# Recognition of a VbhA family antitoxin by an antibody Fv

The target was an antitoxin VbhA family protein from Xanthomonas.

Target sequence: MNANALHAANSAADDRLPAPKTEDELRERIGELESSIAAGEWEGVTYTPAMRDVLKRYALGEIGWSQLGKEIAAGD

Starting Fv: VH: EVQLQQSGAELVRAGSSVKMSCKASGYTFTKYEMNWVKQRPGQGLEWIGYINPGNGNTKYNEKFKGKTTLTVDKSSSTAYMQLRSLTSEDSAVYFCARPLSWILDGVLRYWGQGTTLTVSS VL: DISMTQGTSSLSARLGDRVTISCRASQDITNELNWYQQKPDGTVSLLIYYADILRSGVPSRFSGSGSGTDYSLTISTLEQEDIATYFCQQDYSTPWTFGGGTKLEIK

All structures and binding outcomes described here came from computation, and none was measured.

## The heavy-chain CDR3 loop and the target helices

In the first trial, the mutant with glutamate in place of heavy-chain Ile103 (numbering is sequential along each chain) looked like a step backward in predicted binding. Isoleucine had rested against the target's Ile30, Leu33, Leu55 and Lys56. Glutamate kept only Leu55 and lay near the target's Glu34, so it probably paid for both lost packing and charge repulsion. The starting design remained the parent, the running best on which each trial was built.

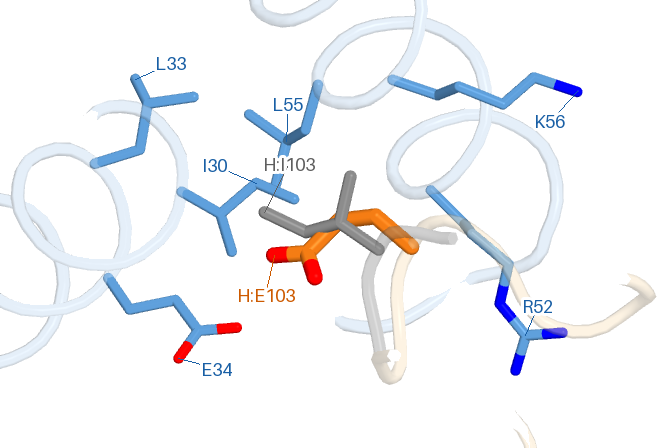
Glutamate (orange) in place of heavy-chain Ile103 (gray), with target Ile30, Leu33, Glu34 and Leu55 among the residues in blue. Dashes in these pictures mark polar contacts in a single prediction; only those that persist from model to model count as bonds in the text.

Modeling suggested that, with glutamate in place of heavy-chain Leu100, the binder gained affinity. Leucine had merely grazed the target's Glu23, whereas glutamate formed a salt bridge with the target's Arg27. That pairing apparently outweighed the like charge of Glu23 nearby, and the swap was carried forward.

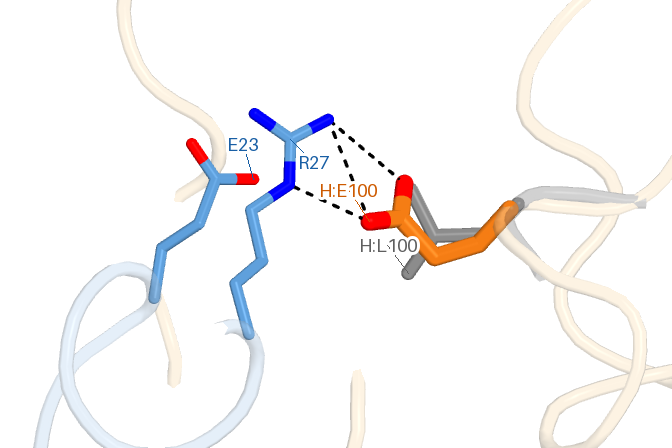
Glutamate in place of heavy-chain Leu100, with target Glu23 and Arg27.

## Around target Lys56 and Glu62

When histidine was modeled in place of light-chain Glu32, the complex was stabilized. Glutamate had formed salt bridges with the target's Lys56 and Arg57 but sat close to its Glu62. Histidine instead hydrogen-bonded to Glu62 and lay against it, while Lys56 found a partner in heavy-chain Asp105. Turning a repulsion into a hydrogen bond plausibly repaid the lost bridges. This variant became the parent.

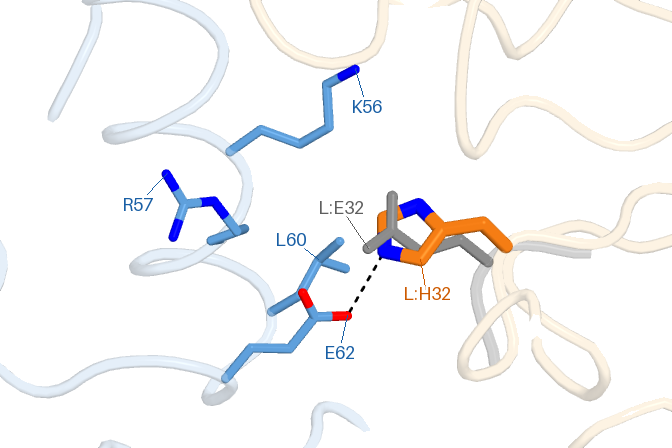
Histidine in place of light-chain Glu32, with target Lys56, Arg57, Leu60 and Glu62.

For leucine in place of light-chain Tyr92, predicted binding was about the same. Neither side chain held a steady contact with the target in this background, and tyrosine was retained.

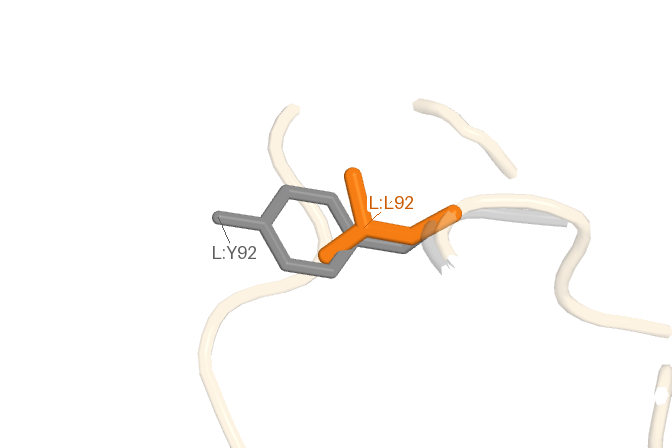
Leucine in place of light-chain Tyr92, with no target residue near enough to draw.

The variant with methionine in place of heavy-chain Asp105 showed essentially no change in computed affinity. Salt bridges to the target's Arg52 and Lys56 disappeared, but methionine lay along its Pro49 and Arg52, and heavy-chain Trp102 reached its Tyr47 and Leu55. Packing seemed to compensate for the lost charge pairs. The parent was kept.

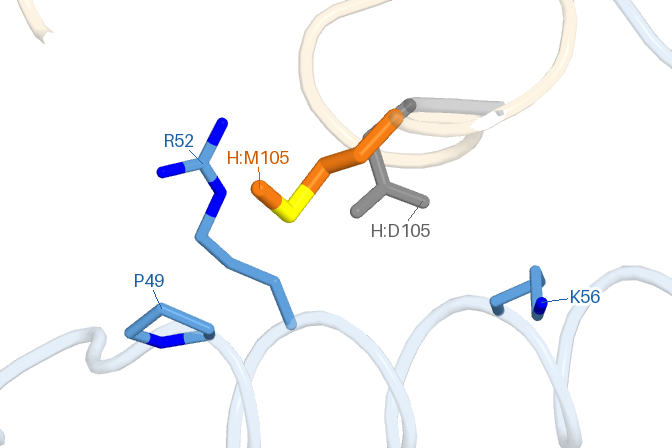
Methionine in place of heavy-chain Asp105, with target Pro49, Arg52 and Lys56.

## The surfaces facing target Arg52 and Glu23

The next trial put phenylalanine and proline in place of heavy-chain Leu104 and Asp105, and aspartate and lysine in place of light-chain Tyr49 and Arg55. In the prediction, this looked like a large step backward. Phenylalanine touched more of the target, but proline abandoned the bridges to target Arg52 and Lys56, and the new aspartate lost tyrosine's hold on target Glu23 and Leu26. Heavy-chain Glu100 also lost its salt bridge. No single swap could be blamed, and none was kept.

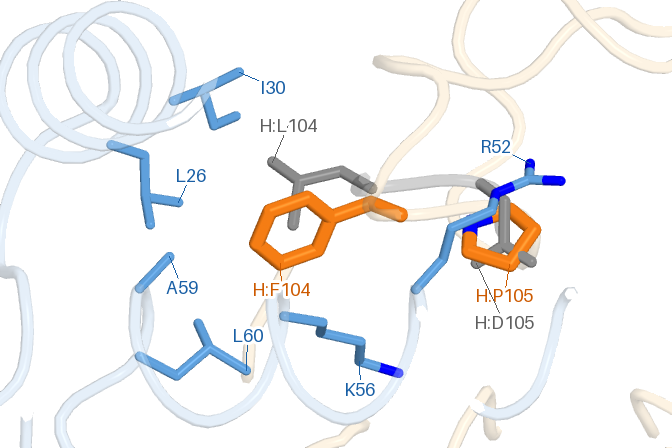
Phenylalanine and proline in place of heavy-chain Leu104 and Asp105, with target Leu26, Ile30, Arg52, Lys56 and Leu60.

With glutamate and arginine in place of heavy-chain Asp105 and Tyr110, and alanine and leucine in place of light-chain Tyr49 and Ile53, modeling suggested that the binder lost much affinity. Glutamate bridged to target Arg52 but not Lys56. Alanine gave up tyrosine's hydrogen bond and packing at target Glu23, which also lost its backbone hydrogen bond with light-chain Ser56. A weaker grip on Glu23 may have outweighed leucine's broader contacts. The parent stood.

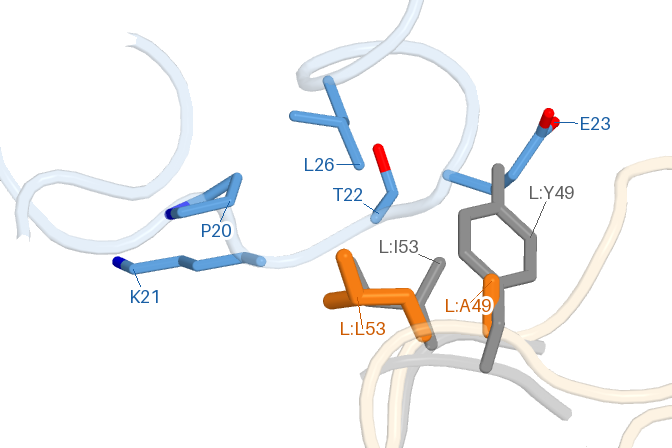
Leucine and alanine in place of light-chain Ile53 and Tyr49, with target Pro20, Lys21, Thr22, Glu23 and Leu26.

When valine, aspartate and methionine were modeled in place of heavy-chain Glu33, Ser101 and Asp105, together with aspartate in place of light-chain Ser93, the complex was stabilized. Valine and methionine gave up the salt bridges to target Arg52. Methionine again covered target Pro49 and Arg52, and heavy-chain Trp102 again gained target Tyr47 and Leu55. Heavy-chain Asp101 met target Ile30, although near the like-charged Glu34, while light-chain Asp93 made no lasting contact. Methionine alone had been neutral, so the gain presumably needed at least one companion swap. All four were carried forward.

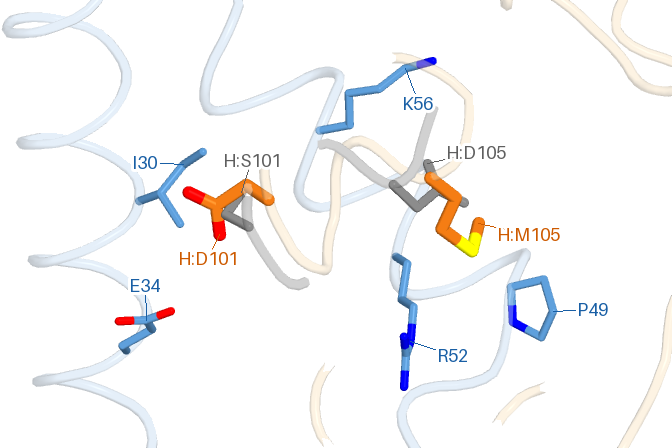
Methionine and aspartate in place of heavy-chain Asp105 and Ser101, with target Ile30, Glu34, Pro49, Arg52 and Lys56.

## The light-chain rings beside target Leu60 and Glu62

A variant with tyrosine in place of heavy-chain Met105, and arginine, tryptophan and histidine in place of light-chain Thr30, Tyr50 and Arg55, showed a large loss in computed affinity. The new tyrosine hydrogen-bonded to target Asp53 but left Pro49, and histidine bonded to target Glu23. Tryptophan reached target Pro20 but forfeited the hydrogen bond to Glu62, which arginine scarcely touched. These mixed changes did not explain so large a loss. The swaps were discarded.

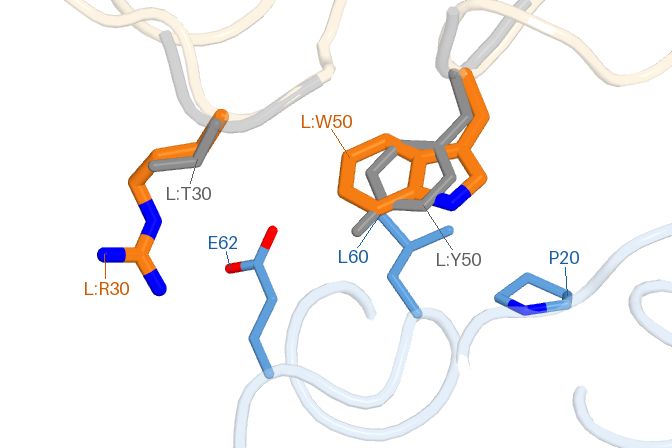
Tryptophan and arginine in place of light-chain Tyr50 and Thr30, with target Pro20, Leu60 and Glu62.

The mutant with serine in place of heavy-chain Asn52, and tyrosine, phenylalanine and asparagine in place of light-chain His32, Tyr50 and Ser56, looked like a setback in predicted binding. Both new rings lay against the target, but histidine's hydrogen bonds to target Lys56 and Glu62 were gone, as was the old tyrosine's bond to Glu62. Light-chain Asp91 also lost its salt bridge to Lys56. Asparagine's added bond to target Asp24 apparently could not compensate, and the parent was retained.

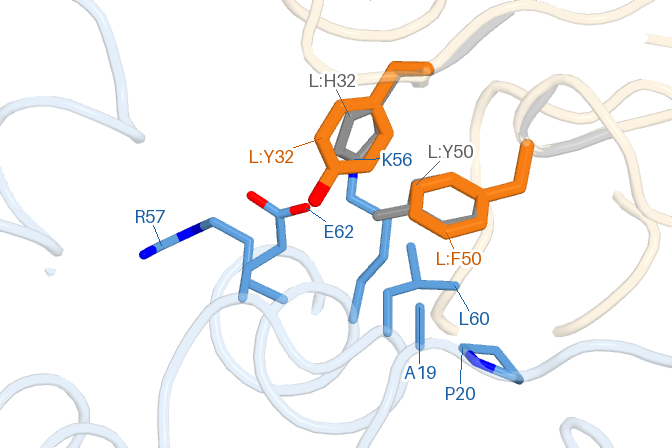
Tyrosine and phenylalanine in place of light-chain His32 and Tyr50, with target Lys56, Leu60 and Glu62.

## The heavy-chain loop over target Arg27 and Ile30

Modeling suggested that, with methionine in place of heavy-chain Asp101, the binder lost affinity. Methionine removed a like-charge pairing with target Glu34 and spread across target Leu26, Arg27 and Ile30, both seemingly favorable changes. Heavy-chain Leu104 lost its contact with Ile30, perhaps through crowding, but the contacts gave no clear explanation. Aspartate stayed.

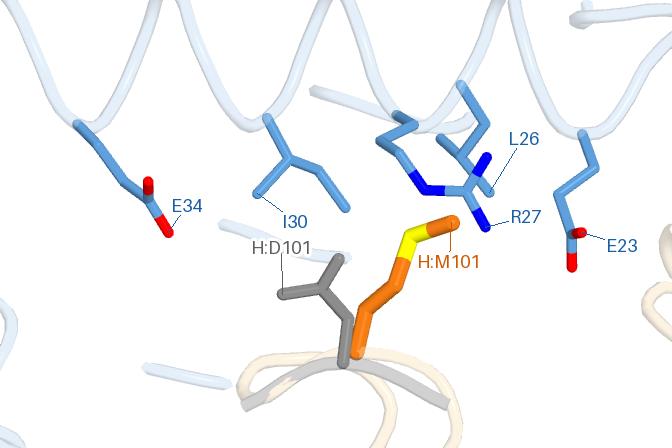
Methionine in place of heavy-chain Asp101, with target Leu26, Arg27, Ile30 and Glu34.

When leucine and tyrosine were modeled in place of heavy-chain Ile103 and Leu104, with phenylalanine and glutamate in place of light-chain Tyr50 and Asp91, the complex was strongly destabilized. The new tyrosine reached target Ala59 and Leu60, and glutamate preserved the bonds to target Lys56. However, the new leucine missed target Ile30, phenylalanine could not bond to target Glu62, and heavy-chain Trp102 lost its packing against target Tyr47 and Arg52. The reshaped loop may have fitted less closely. The parent was unchanged.

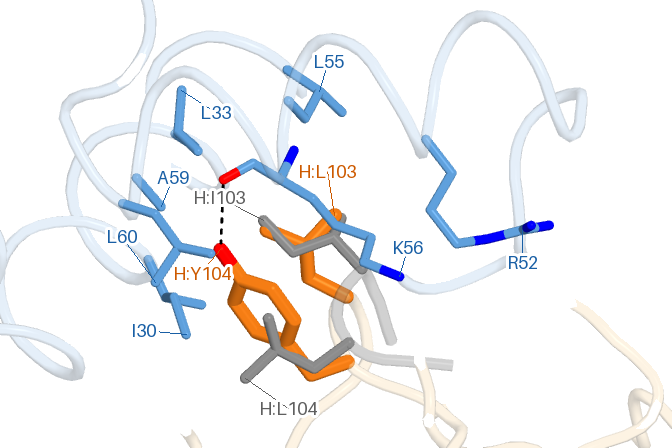
Leucine and tyrosine in place of heavy-chain Ile103 and Leu104, with target Ile30, Arg52, Leu55, Lys56, Ala59 and Leu60.

For arginine, leucine and proline in place of heavy-chain Lys31, Glu100 and Met105, with serine in place of light-chain Asp93, the predicted change in binding was a steep decrease. Arginine maintained lysine's salt bridge to target Glu34, but leucine surrendered the bridge to target Arg27 and proline lost target Pro49. The result agreed with the earlier benefit of heavy-chain Glu100 without isolating it. Nothing was carried forward.

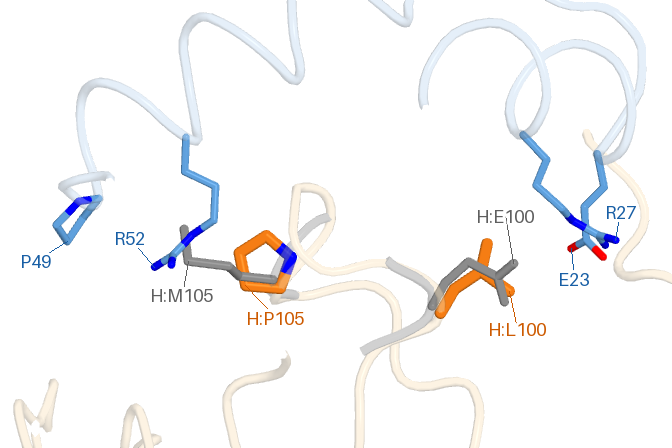
Proline and leucine in place of heavy-chain Met105 and Glu100, with target Glu23, Arg27, Pro49 and Arg52.

## The target loops at Pro20 and Tyr47

The variant with valine in place of light-chain Ile53 showed a large loss in predicted affinity. Shorter by one carbon, valine still touched target Thr22 and Glu23 but no longer reached Pro20, which light-chain Tyr50 contacted instead. Heavy-chain Trp102 also lost its hydrogen bond to target Glu34. Isoleucine's reach probably mattered, although these modest changes hardly accounted for the size of the effect. Isoleucine was kept.

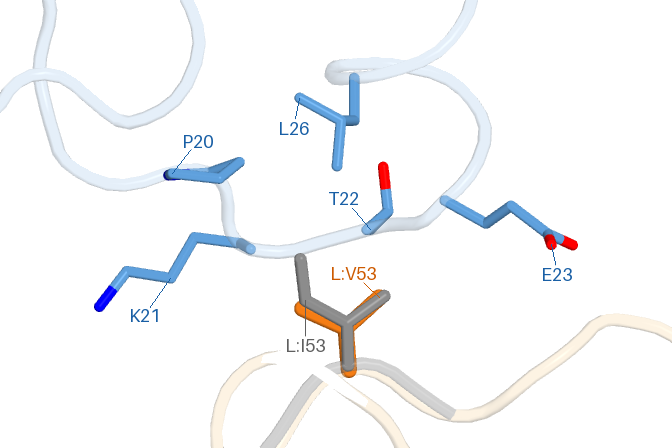
Valine in place of light-chain Ile53, with target Pro20, Thr22 and Glu23.

The mutant with glycine, isoleucine and proline in place of heavy-chain Glu100, Trp102 and Met105, and aspartate in place of light-chain His32, looked like a long step backward in modeled binding. Tryptophan had spanned target Glu34, Ile37, Tyr47, Arg52 and Leu55, whereas isoleucine managed only packing against Tyr47 and a backbone hydrogen bond with Arg52. Glycine lost the bridge to target Arg27, though heavy-chain Asp101 took it up, and proline left target Pro49. The light-chain aspartate paired with target Lys56 and Arg57 but returned a negative charge beside Glu62. Any of these changes could have contributed, and the parent stood.

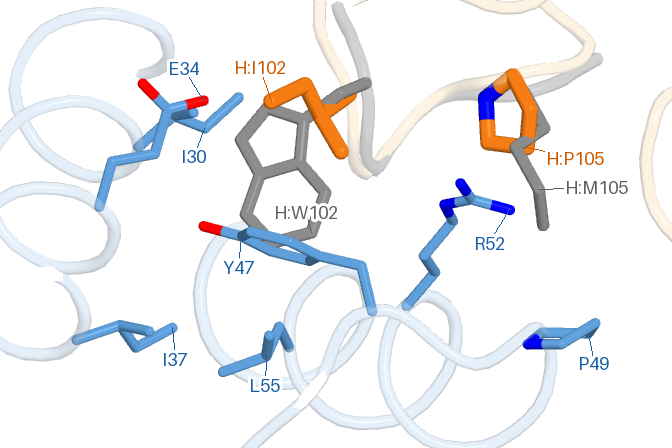
Isoleucine and proline in place of heavy-chain Trp102 and Met105, with target Glu34, Ile37, Tyr47, Pro49, Arg52 and Leu55.

## The interface as a whole

The best design arose in the eighth trial and was predicted to bind far better than the starting Fv, with a confidently modeled interface. It carried heavy-chain Val33, Glu100, Asp101 and Met105, and light-chain His32 and Asp93.

Final Fv: VH: EVQLQQSGAELVRAGSSVKMSCKASGYTFTKYVMNWVKQRPGQGLEWIGYINPGNGNTKYNEKFKGKTTLTVDKSSSTAYMQLRSLTSEDSAVYFCARPEDWILMGVLRYWGQGTTLTVSS VL: DISMTQGTSSLSARLGDRVTISCRASQDITNHLNWYQQKPDGTVSLLIYYADILRSGVPSRFSGSGSGTDYSLTISTLEQEDIATYFCQQDYDTPWTFGGGTKLEIK

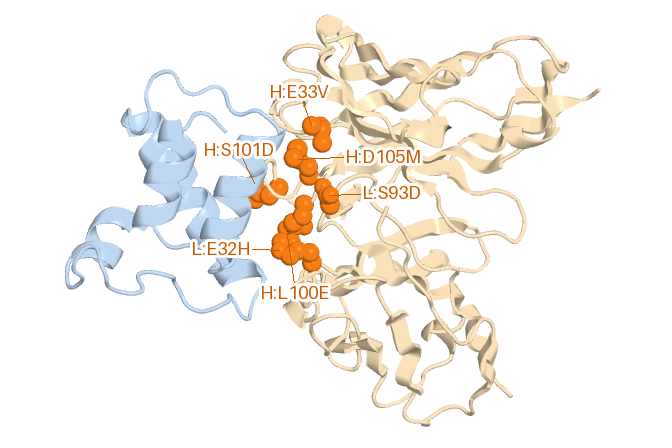
The final complex, with the target pale blue, the binder pale orange and side chains that differ from the start as orange spheres.

The predictions favored a hydrophobic center, with heavy-chain Trp102, Ile103 and Leu104 covering the surface around target Ile30, Ile37 and Leu55. Around it, single swaps supported an acid at heavy-chain 100 for target Arg27, a hydrogen-bonding histidine at light-chain 32 for target Glu62, isoleucine at light-chain 53 for target Pro20, and aspartate over methionine at heavy-chain 101. Heavy-chain 105 could meet target Arg52 with either aspartate's charge or methionine's packing. Combined swaps suggested, less firmly, keeping light-chain Tyr49 and Tyr50 for their hydrogen bonds to target Glu23 and Glu62.

The predictions disfavored an acid at heavy-chain 103 or light-chain 32 and a shorter side chain at light-chain 53. Proline at heavy-chain 105 appeared only in much poorer designs, though never alone. Added contacts generally brought no predicted gain when these established ones were sacrificed.